# Side-chain replacements in an antibody Fv against Pseudomonas acyl carrier protein

Target, Pseudomonas acyl carrier protein: MRSRLYIAFQLQWILASFLEQSLHRIQPNVTLDELGADSFDVVELQAIVEETFSISIPRQIRTYTTFADLVELVCSLLPPR

Starting heavy (HC) and light (LC) chains, each numbered sequentially: VH: QVQLQQSGADLVRPGASVKLSCTASGFKSTISFIHWVKQRPEQGLEWIGRILPFIGLAKYAPKFQDKATLTADTSSNTAYLQLSSLTSEDTAVYYCGRSTKGSSWGQGTTLTVSS VL: DIVMTQSQKLMSTSVGDRVSITCKASQIIYNRLAWYQQKPGQSPKPLIYLASTRYTGVPDRFTGSGSGTDFTLTINNVQSDDLADYFCLQIVSTPQTFGAGTKLELK

The two are predicted to dock like this:
Amino acid sequence: MRSRLYIAFQLQWILASFLEQSLHRIQPNVTLDELGADSFDVVELQAIVEETFSISIPRQIRTYTTFADLVELVCSLLPPR
Amino acid sequence: QVQLQQSGADLVRPGASVKLSCTASGFKSTISFIHWVKQRPEQGLEWIGRILPFIGLAKYAPKFQDKATLTADTSSNTAYLQLSSLTSEDTAVYYCGRSTKGSSWGQGTTLTVSS
Amino acid sequence: DIVMTQSQKLMSTSVGDRVSITCKASQIIYNRLAWYQQKPGQSPKPLIYLASTRYTGVPDRFTGSGSGTDFTLTINNVQSDDLADYFCLQIVSTPQTFGAGTKLELK
Repeated sequence: MRSRLYIAFQLQWILASFLEQSLHRIQPNVTLDELGADSFDVVELQAIVEETFSISIPRQIRTYTTFADLVELVCSLLPPR
Repeated sequence: QVQLQQSGADLVRPGASVKLSCTASGFKSTISFIHWVKQRPEQGLEWIGRILPFIGLAKYAPKFQDKATLTADTSSNTAYLQLSSLTSEDTAVYYCGRSTKGSSWGQGTTLTVSS
Repeated sequence: DIVMTQSQKLMSTSVGDRVSITCKASQIIYNRLAWYQQKPGQSPKPLIYLASTRYTGVPDRFTGSGSGTDFTLTINNVQSDDLADYFCLQIVSTPQTFGAGTKLELK
């Protein structure tokens, strides 16, 4: 089982790299659009996350999705150990 | 400002294999998909597949599953499209593209398969 | 696979005209549609994403509309530089699929 902290770190790195932001900008309450993502970016970001974690996200993530929301979503879709 | 530079035109015989390249210049985001698209003369565009170079995992359209192999070398920022068992149906222009803000496409590589 | 249908293969127009190019998806794709322009000998150039949002640098005379299955690219005040092929693309599912294209030519 990957820990929640490890998943959060991986997601933080993905967001920072994809959206060209400093890691420190990726705080729990920040929304994807506050990080510079538009609606097109969130479609590609969702696909990147799905392939990175080998998961299928059942609903489209939104520009107003927060970093914390994304961590919780990915954690909920990963199998327990 | 990522720019994609593709390998030059190639003329090959039927039955051979070819490896086309797509090199990113500029410094940004190794965490984007690289997509490959085929365009035949007077035909539409066909999506071949995509690769996420950081992980090396590729996804293909079903019709290209046994024709195309996508790979990447992150140390050289280069993605590759290998086409096998070439026939005249593989004669086309091949594009690579990144899906980022400001979406960019390479200039295309013309492949001619001729006896 | 989602089939994208551009029923108009060729459209003749004059400079200054308003033209509308249609694209229909075989199933709901929401607003996950892009429009591309391609001139002879060139790679495709992005125009519109998410059905209606222009890429940076695309003139205001290009507008996109529609959602669900029926989409339209409208070119107001057509310029000679707009004579090209126009393609729609759905990005909601893999394989991503293009329309067959609409060629815009000068009458």

All structures and binding changes came from computer prediction, not measurement.

## Design 1: HC K101H and LC R32L

HC K101 formed a salt bridge with target D41, and LC R32 packed against target V43 and Q60. Put simply, the replacements left predicted binding about as before. HC H101 hydrogen-bonded to D41 and LC L32 still touched V43, perhaps preserving enough of both interactions. The starting design remained the parent sequence.

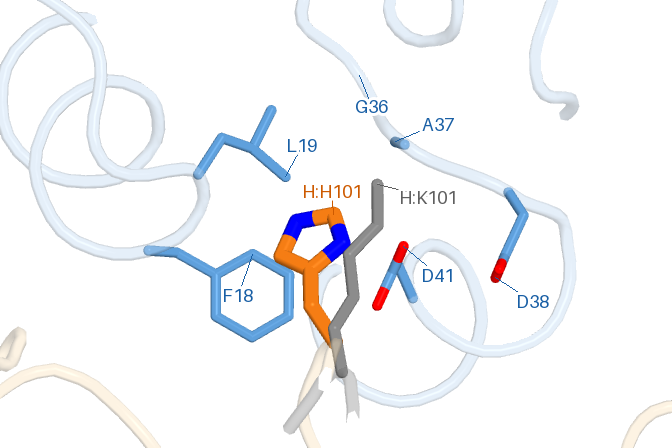
HC K101H near target D38 and D41, with the old side chain gray, the new one orange and target residues blue. The close-ups each come from a single predicted structure, whose polar contacts are dashed; the discussion ignores those that don't recur across predictions.

## Design 2: HC K28R and LC Y49W

HC K28 had no steady target contact, while LC Y49 hydrogen-bonded to target D38 and packed against F40. The variant's predicted binding paralleled that of the parent sequence. HC R28 only grazed target E20. LC W49 kept F40 but lost the hydrogen bond, which was apparently dispensable here. Neither replacement was kept.

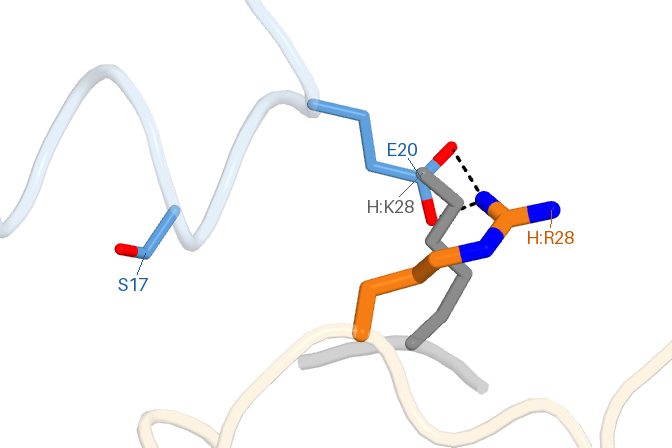
HC K28R near target S17 and E20.

## Design 3: HC F54Y and HC S99I

HC F54 rested against target W13, and HC S99 hydrogen-bonded to target E44. The variant showed improved predicted binding and became the parent sequence. HC Y54 preserved the aromatic packing and added a hydrogen bond to target T52, a plausible source of the gain. HC I99 made no steady contact, but HC T100 took over bonding to E44.

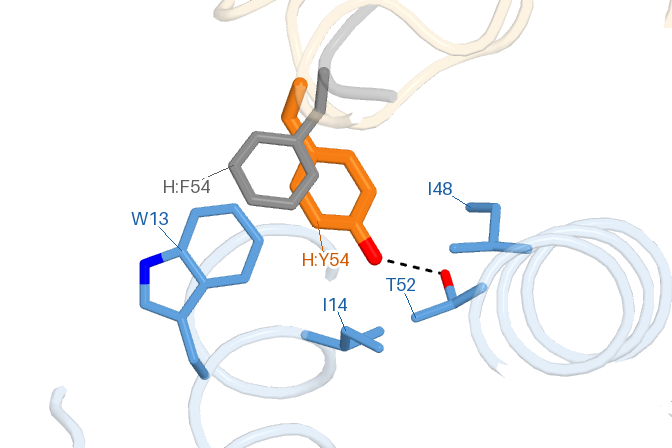
HC F54Y near target W13 and T52.

## Design 4: HC I31V and LC R32K

HC I31 packed against target I14, F18 and I48, while LC R32 now only brushed V43, Q46 and Q60. Predicted binding by the variant surpassed that of the parent sequence, and both replacements were kept. HC V31 touched target W13, S17 and I48, and LC K32 grazed Q60. The smaller valine may have fitted this largely hydrophobic patch better, although its effect was not isolated.

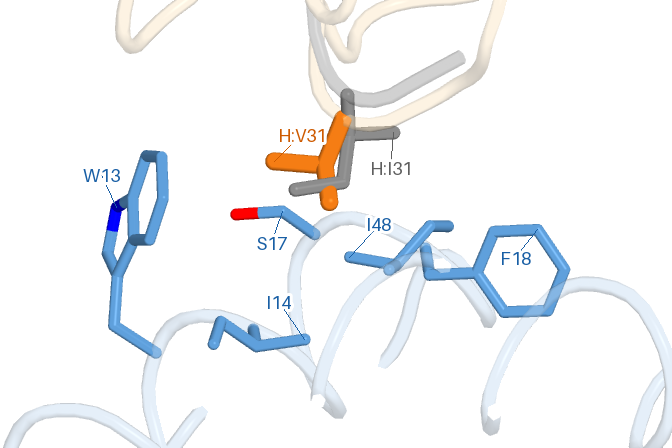
HC I31V near target W13, I14, S17, F18 and I48.

## Design 5: HC F33A, HC Y54D and HC T100I

HC F33 lay across target E44, A47, I48 and E51, HC Y54 engaged W13 and T52, and HC T100 skimmed F40 and E44. The variant was expected to bind far more weakly than the parent sequence and was discarded. It could not be placed reliably on the target. Removing two aromatic rings probably cost essential packing, and aspartate added negative charge facing an acidic surface.

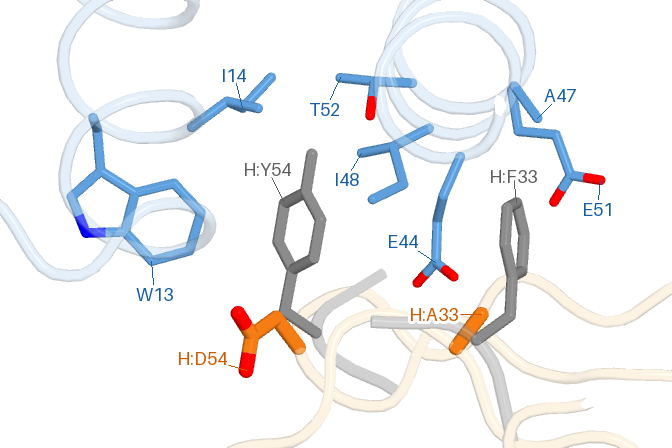
HC F33A and Y54D laid onto the parent sequence's pose, near target W13, E44, I48 and T52.

## Design 6: HC V31P and LC L50F

HC V31 contacted target W13, S17 and I48, and LC L50 contacted S39 and V43. Carrying these replacements, the binder was severely impaired in predicted binding, so neither was kept. HC P31 touched target S17 and F18 but missed W13 and I48, and proline may have constrained the loop. LC F50 added contact with target F40, though its bulk could also have hurt.

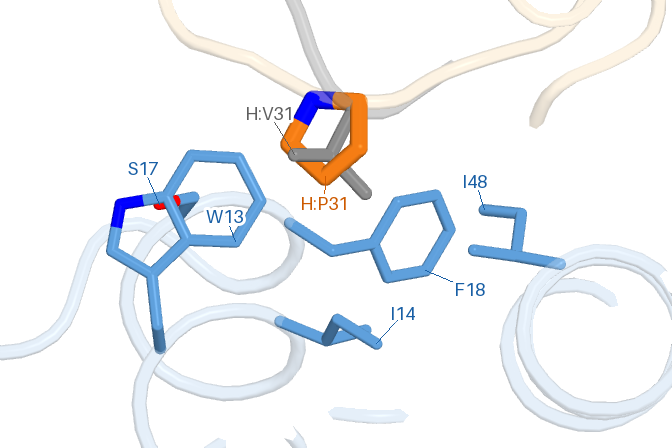
HC V31P near target W13, S17, F18 and I48.

## Design 7: HC V31F, HC R50Y and HC T100Y

HC V31 sat against target W13, S17 and I48, HC R50 formed a salt bridge with E51, and HC T100 lightly touched F40 and E44. In short, the replacements weakened predicted binding and were dropped. HC F31 reached target I14 and S17 but not W13 or I48, and HC Y50 offered E51 only a neutral hydrogen bond. These losses presumably outweighed HC Y100's packing against V43 and E44.

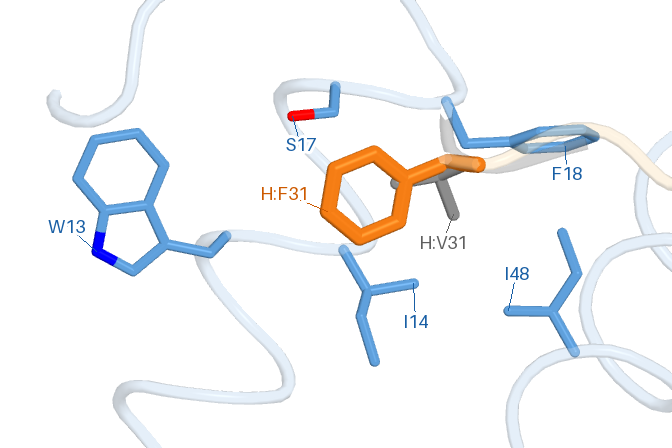
HC V31F near target W13, I14, S17 and I48.

## Design 8: HC R50H and HC K101H

HC R50 paired with target E51, while HC K101 bridged D38 and D41, touched F40 and bonded to the G36 backbone. In prediction, the variant underperformed the parent sequence, which was retained. HC H50 had no steady contact, and HC H101 hydrogen-bonded to D41 and packed against F18 and E44. Histidine is mostly uncharged, so lost salt bridges were the likely cause. Design 1 had tolerated HC K101H, casting more suspicion on R50H.

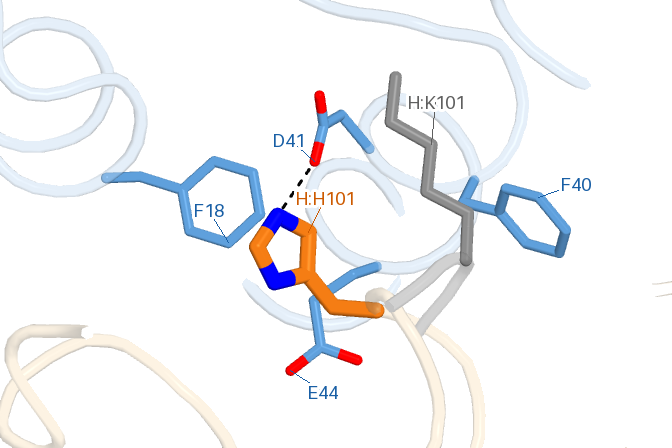
HC K101H near target F18, F40, D41 and E44, with the old binder laid onto the new pose.

## Design 9: HC F33L, HC R50V and HC L57F

HC F33 covered target E44, A47, I48 and E51, a glutamate that HC R50 bridged and HC L57 grazed. The variant showed greatly reduced predicted binding and was set aside. HC L33 lost A47 and E51, and HC V50 made no steady contact. HC F57 packed against E51, but a neutral ring probably could not substitute for the positive charge.

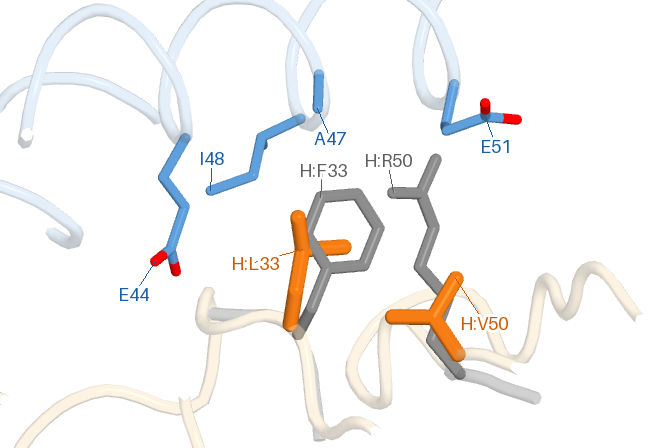
HC F33L and R50V near target E44, A47, I48 and E51.

## Design 10: HC S32Y, HC I34M and HC K101R

HC S32 hydrogen-bonded to target E44, HC I34 had no steady contact, and HC K101 bridged D38 and D41. Modelled binding exceeded that of the parent sequence, and all three replacements were carried forward. HC Y32 barely reached E44 and I48, and HC M34 made no steady contact. HC R101 gave up D38 but kept D41 and bonded to the target backbone at F18 and L19, while the HC T30 and V31 backbones bonded to S17. Either set of new bonds could have helped.

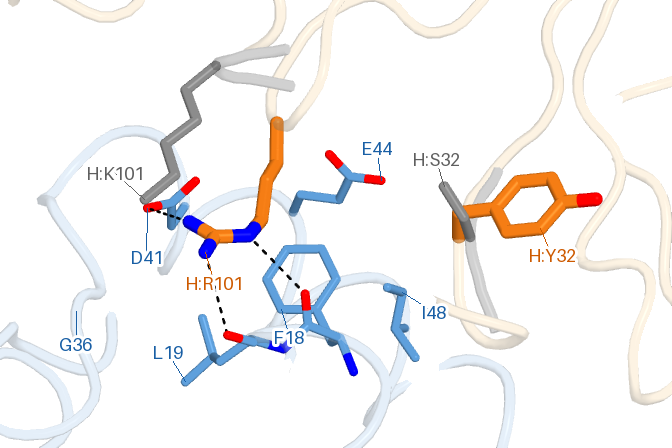
HC K101R and S32Y near target F18, L19, D41 and E44, with the old binder laid onto the new pose.

## Design 11: HC T100S and HC G102R

HC T100 touched target F40 and hydrogen-bonded to E44, whereas HC G102 had no steady contact. The variant was expected to bind more strongly and became the parent sequence. HC S100 made only slight contact, but HC R102 engaged target D41 and the F18 backbone, while HC R101 turned toward D38 and G36 without releasing D41. Two arginines probably complemented this acidic patch better than one.

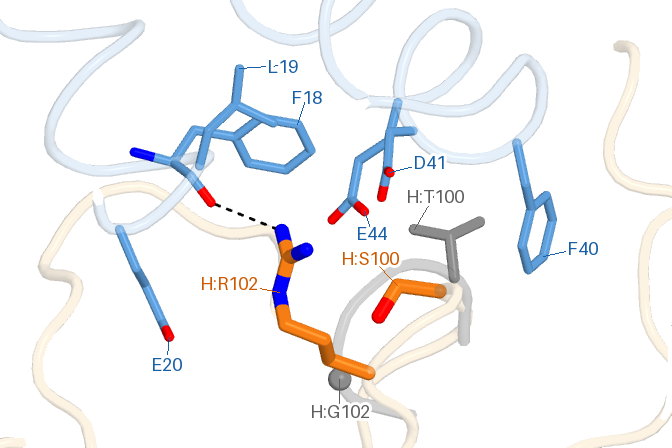
HC T100S and G102R near target F18, F40, D41 and E44.

## Design 12: HC V31A and LC L50F

HC V31 now nestled among target W13, I14, S17, F18 and I48, and LC L50 touched S39 and F40. With these replacements, predicted binding fell far below that of the parent sequence, and both were dropped. HC A31 retained only I14, suggesting that alanine underfilled the patch. LC F50 added V43, but it had also featured in design 6 and may have shared the blame.

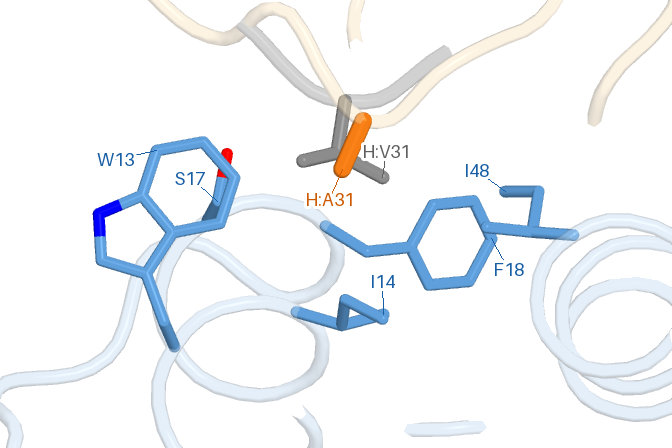
HC V31A near target W13, I14, S17, F18 and I48.

## Design 13: HC T30P and HC L57K

The HC T30 backbone bonded to target S17, and HC L57 packed against E51. Simply put, the replacements made little difference to predicted binding and were not kept. HC P30 traded its hydrogen bond for packing against target W13, while HC K57 bonded to target S54 and the E51 backbone. Gains and losses may have cancelled.

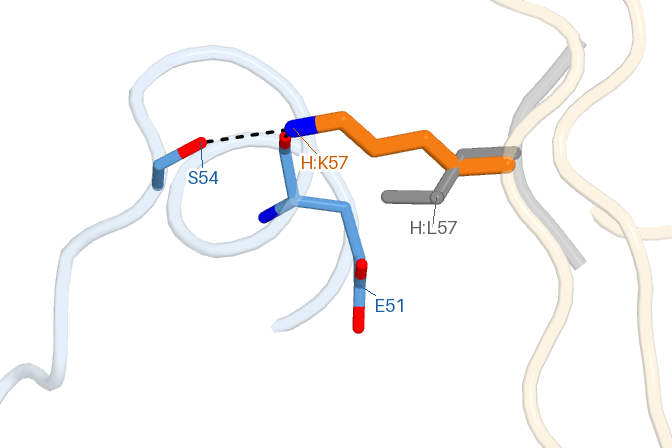
HC L57K near target E51 and S54.

## Design 14: HC R50H and HC R101N

HC R50 formed a salt bridge with target E51, as HC R101 did with D38 and D41. The variant's computed binding fell short of that of the parent sequence, which stayed in place. HC H50 and N101 hydrogen-bonded to the same acids, suggesting that polar contact without charge was insufficient.

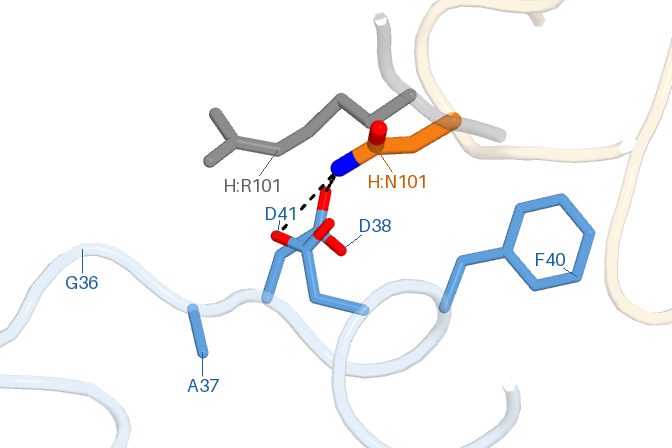
HC R101N near target D38, F40 and D41.

## Design 15: HC Y32I and HC R50L

HC Y32 brushed target E44 and I48, and HC R50 paired with E51. The variant showed much weaker predicted binding and was discarded. HC I32 grazed target S17, HC L50 had no steady contact, and the binder shifted, pulling HC V31 off F18 and I48. The lost salt bridge may have helped hold the pose.

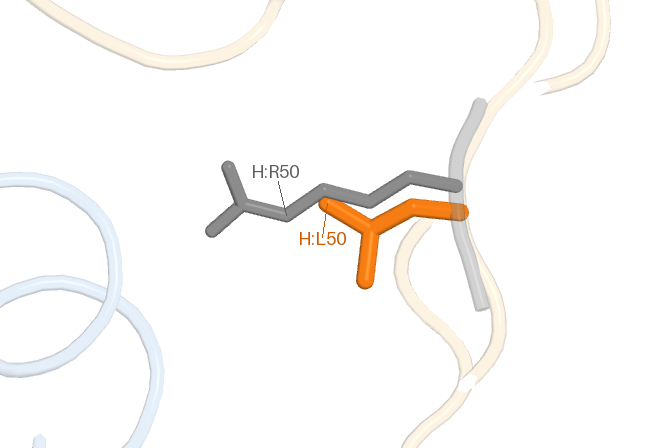
HC R50L with the old binder laid onto the new pose and no target residue close enough to draw.

## Design 16: HC R50K and HC R102Y

HC R50 bridged to target E51, while HC R102 engaged D41 and the F18 backbone. Predicted binding trailed far behind that of the parent sequence, and neither replacement was kept. Neither new residue made steady contact. Tyrosine lacked the charge to pair with D41, while lysine kept its charge but perhaps lacked arginine's reach toward E51.

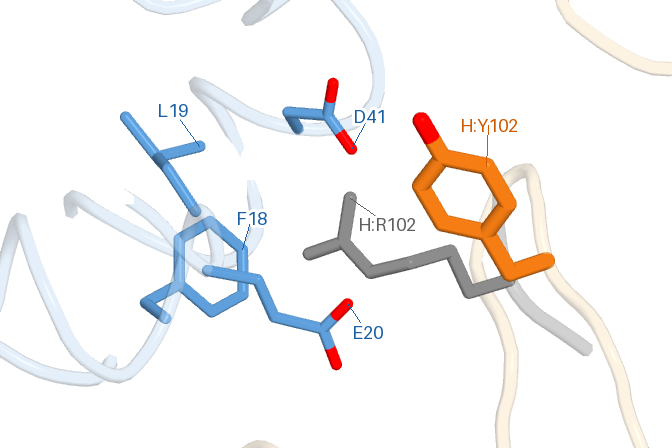
HC R102Y near target F18, L19, E20 and D41.

## The final sequence and the target's preferences

Design 11 was the best overall, with a confidently modelled interface and far stronger predicted binding than the start. It carried HC I31V, S32Y, I34M, F54Y, S99I, T100S, K101R and G102R, plus LC R32K.

Final sequence: VH: QVQLQQSGADLVRPGASVKLSCTASGFKSTVYFMHWVKQRPEQGLEWIGRILPYIGLAKYAPKFQDKATLTADTSSNTAYLQLSSLTSEDTAVYYCGRISRRSSWGQGTTLTVSS VL: DIVMTQSQKLMSTSVGDRVSITCKASQIIYNKLAWYQQKPGQSPKPLIYLASTRYTGVPDRFTGSGSGTDFTLTINNVQSDDLADYFCLQIVSTPQTFGAGTKLELK

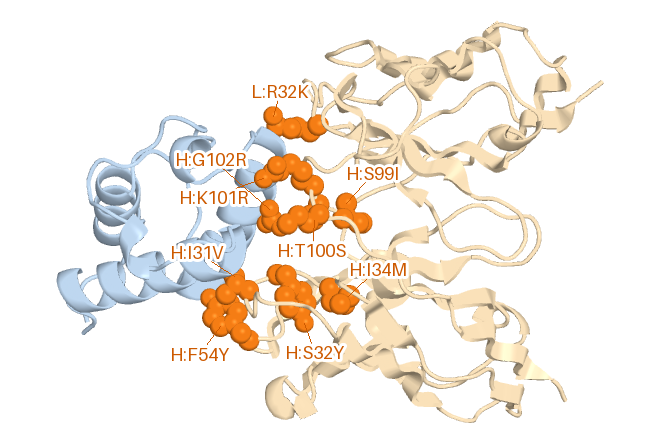
The final complex, with the target pale blue, the binder pale orange and side chains that differ from the start as orange spheres.

The predictions favored positive charge opposite the target's acids: arginines at HC 101 and 102 for D38 and D41, HC R98 for E44, and HC R50 and K59 for E51. They also favored well-fitted packing, with valine at HC 31 among target W13, I14, F18 and I48, phenylalanine at HC 33 over A47 and I48, and tyrosine at HC 54 against W13 and T52. LC Y49, L50 and I91 covered target F40.

Because replacements always came in groups, individual effects remained inferences. Even so, the predictions argued against any tested substitute for HC R50, including lysine, against shrinking HC F33 or removing the HC R101 and R102 charges, and against alanine, proline or phenylalanine at HC 31 and phenylalanine at LC 50.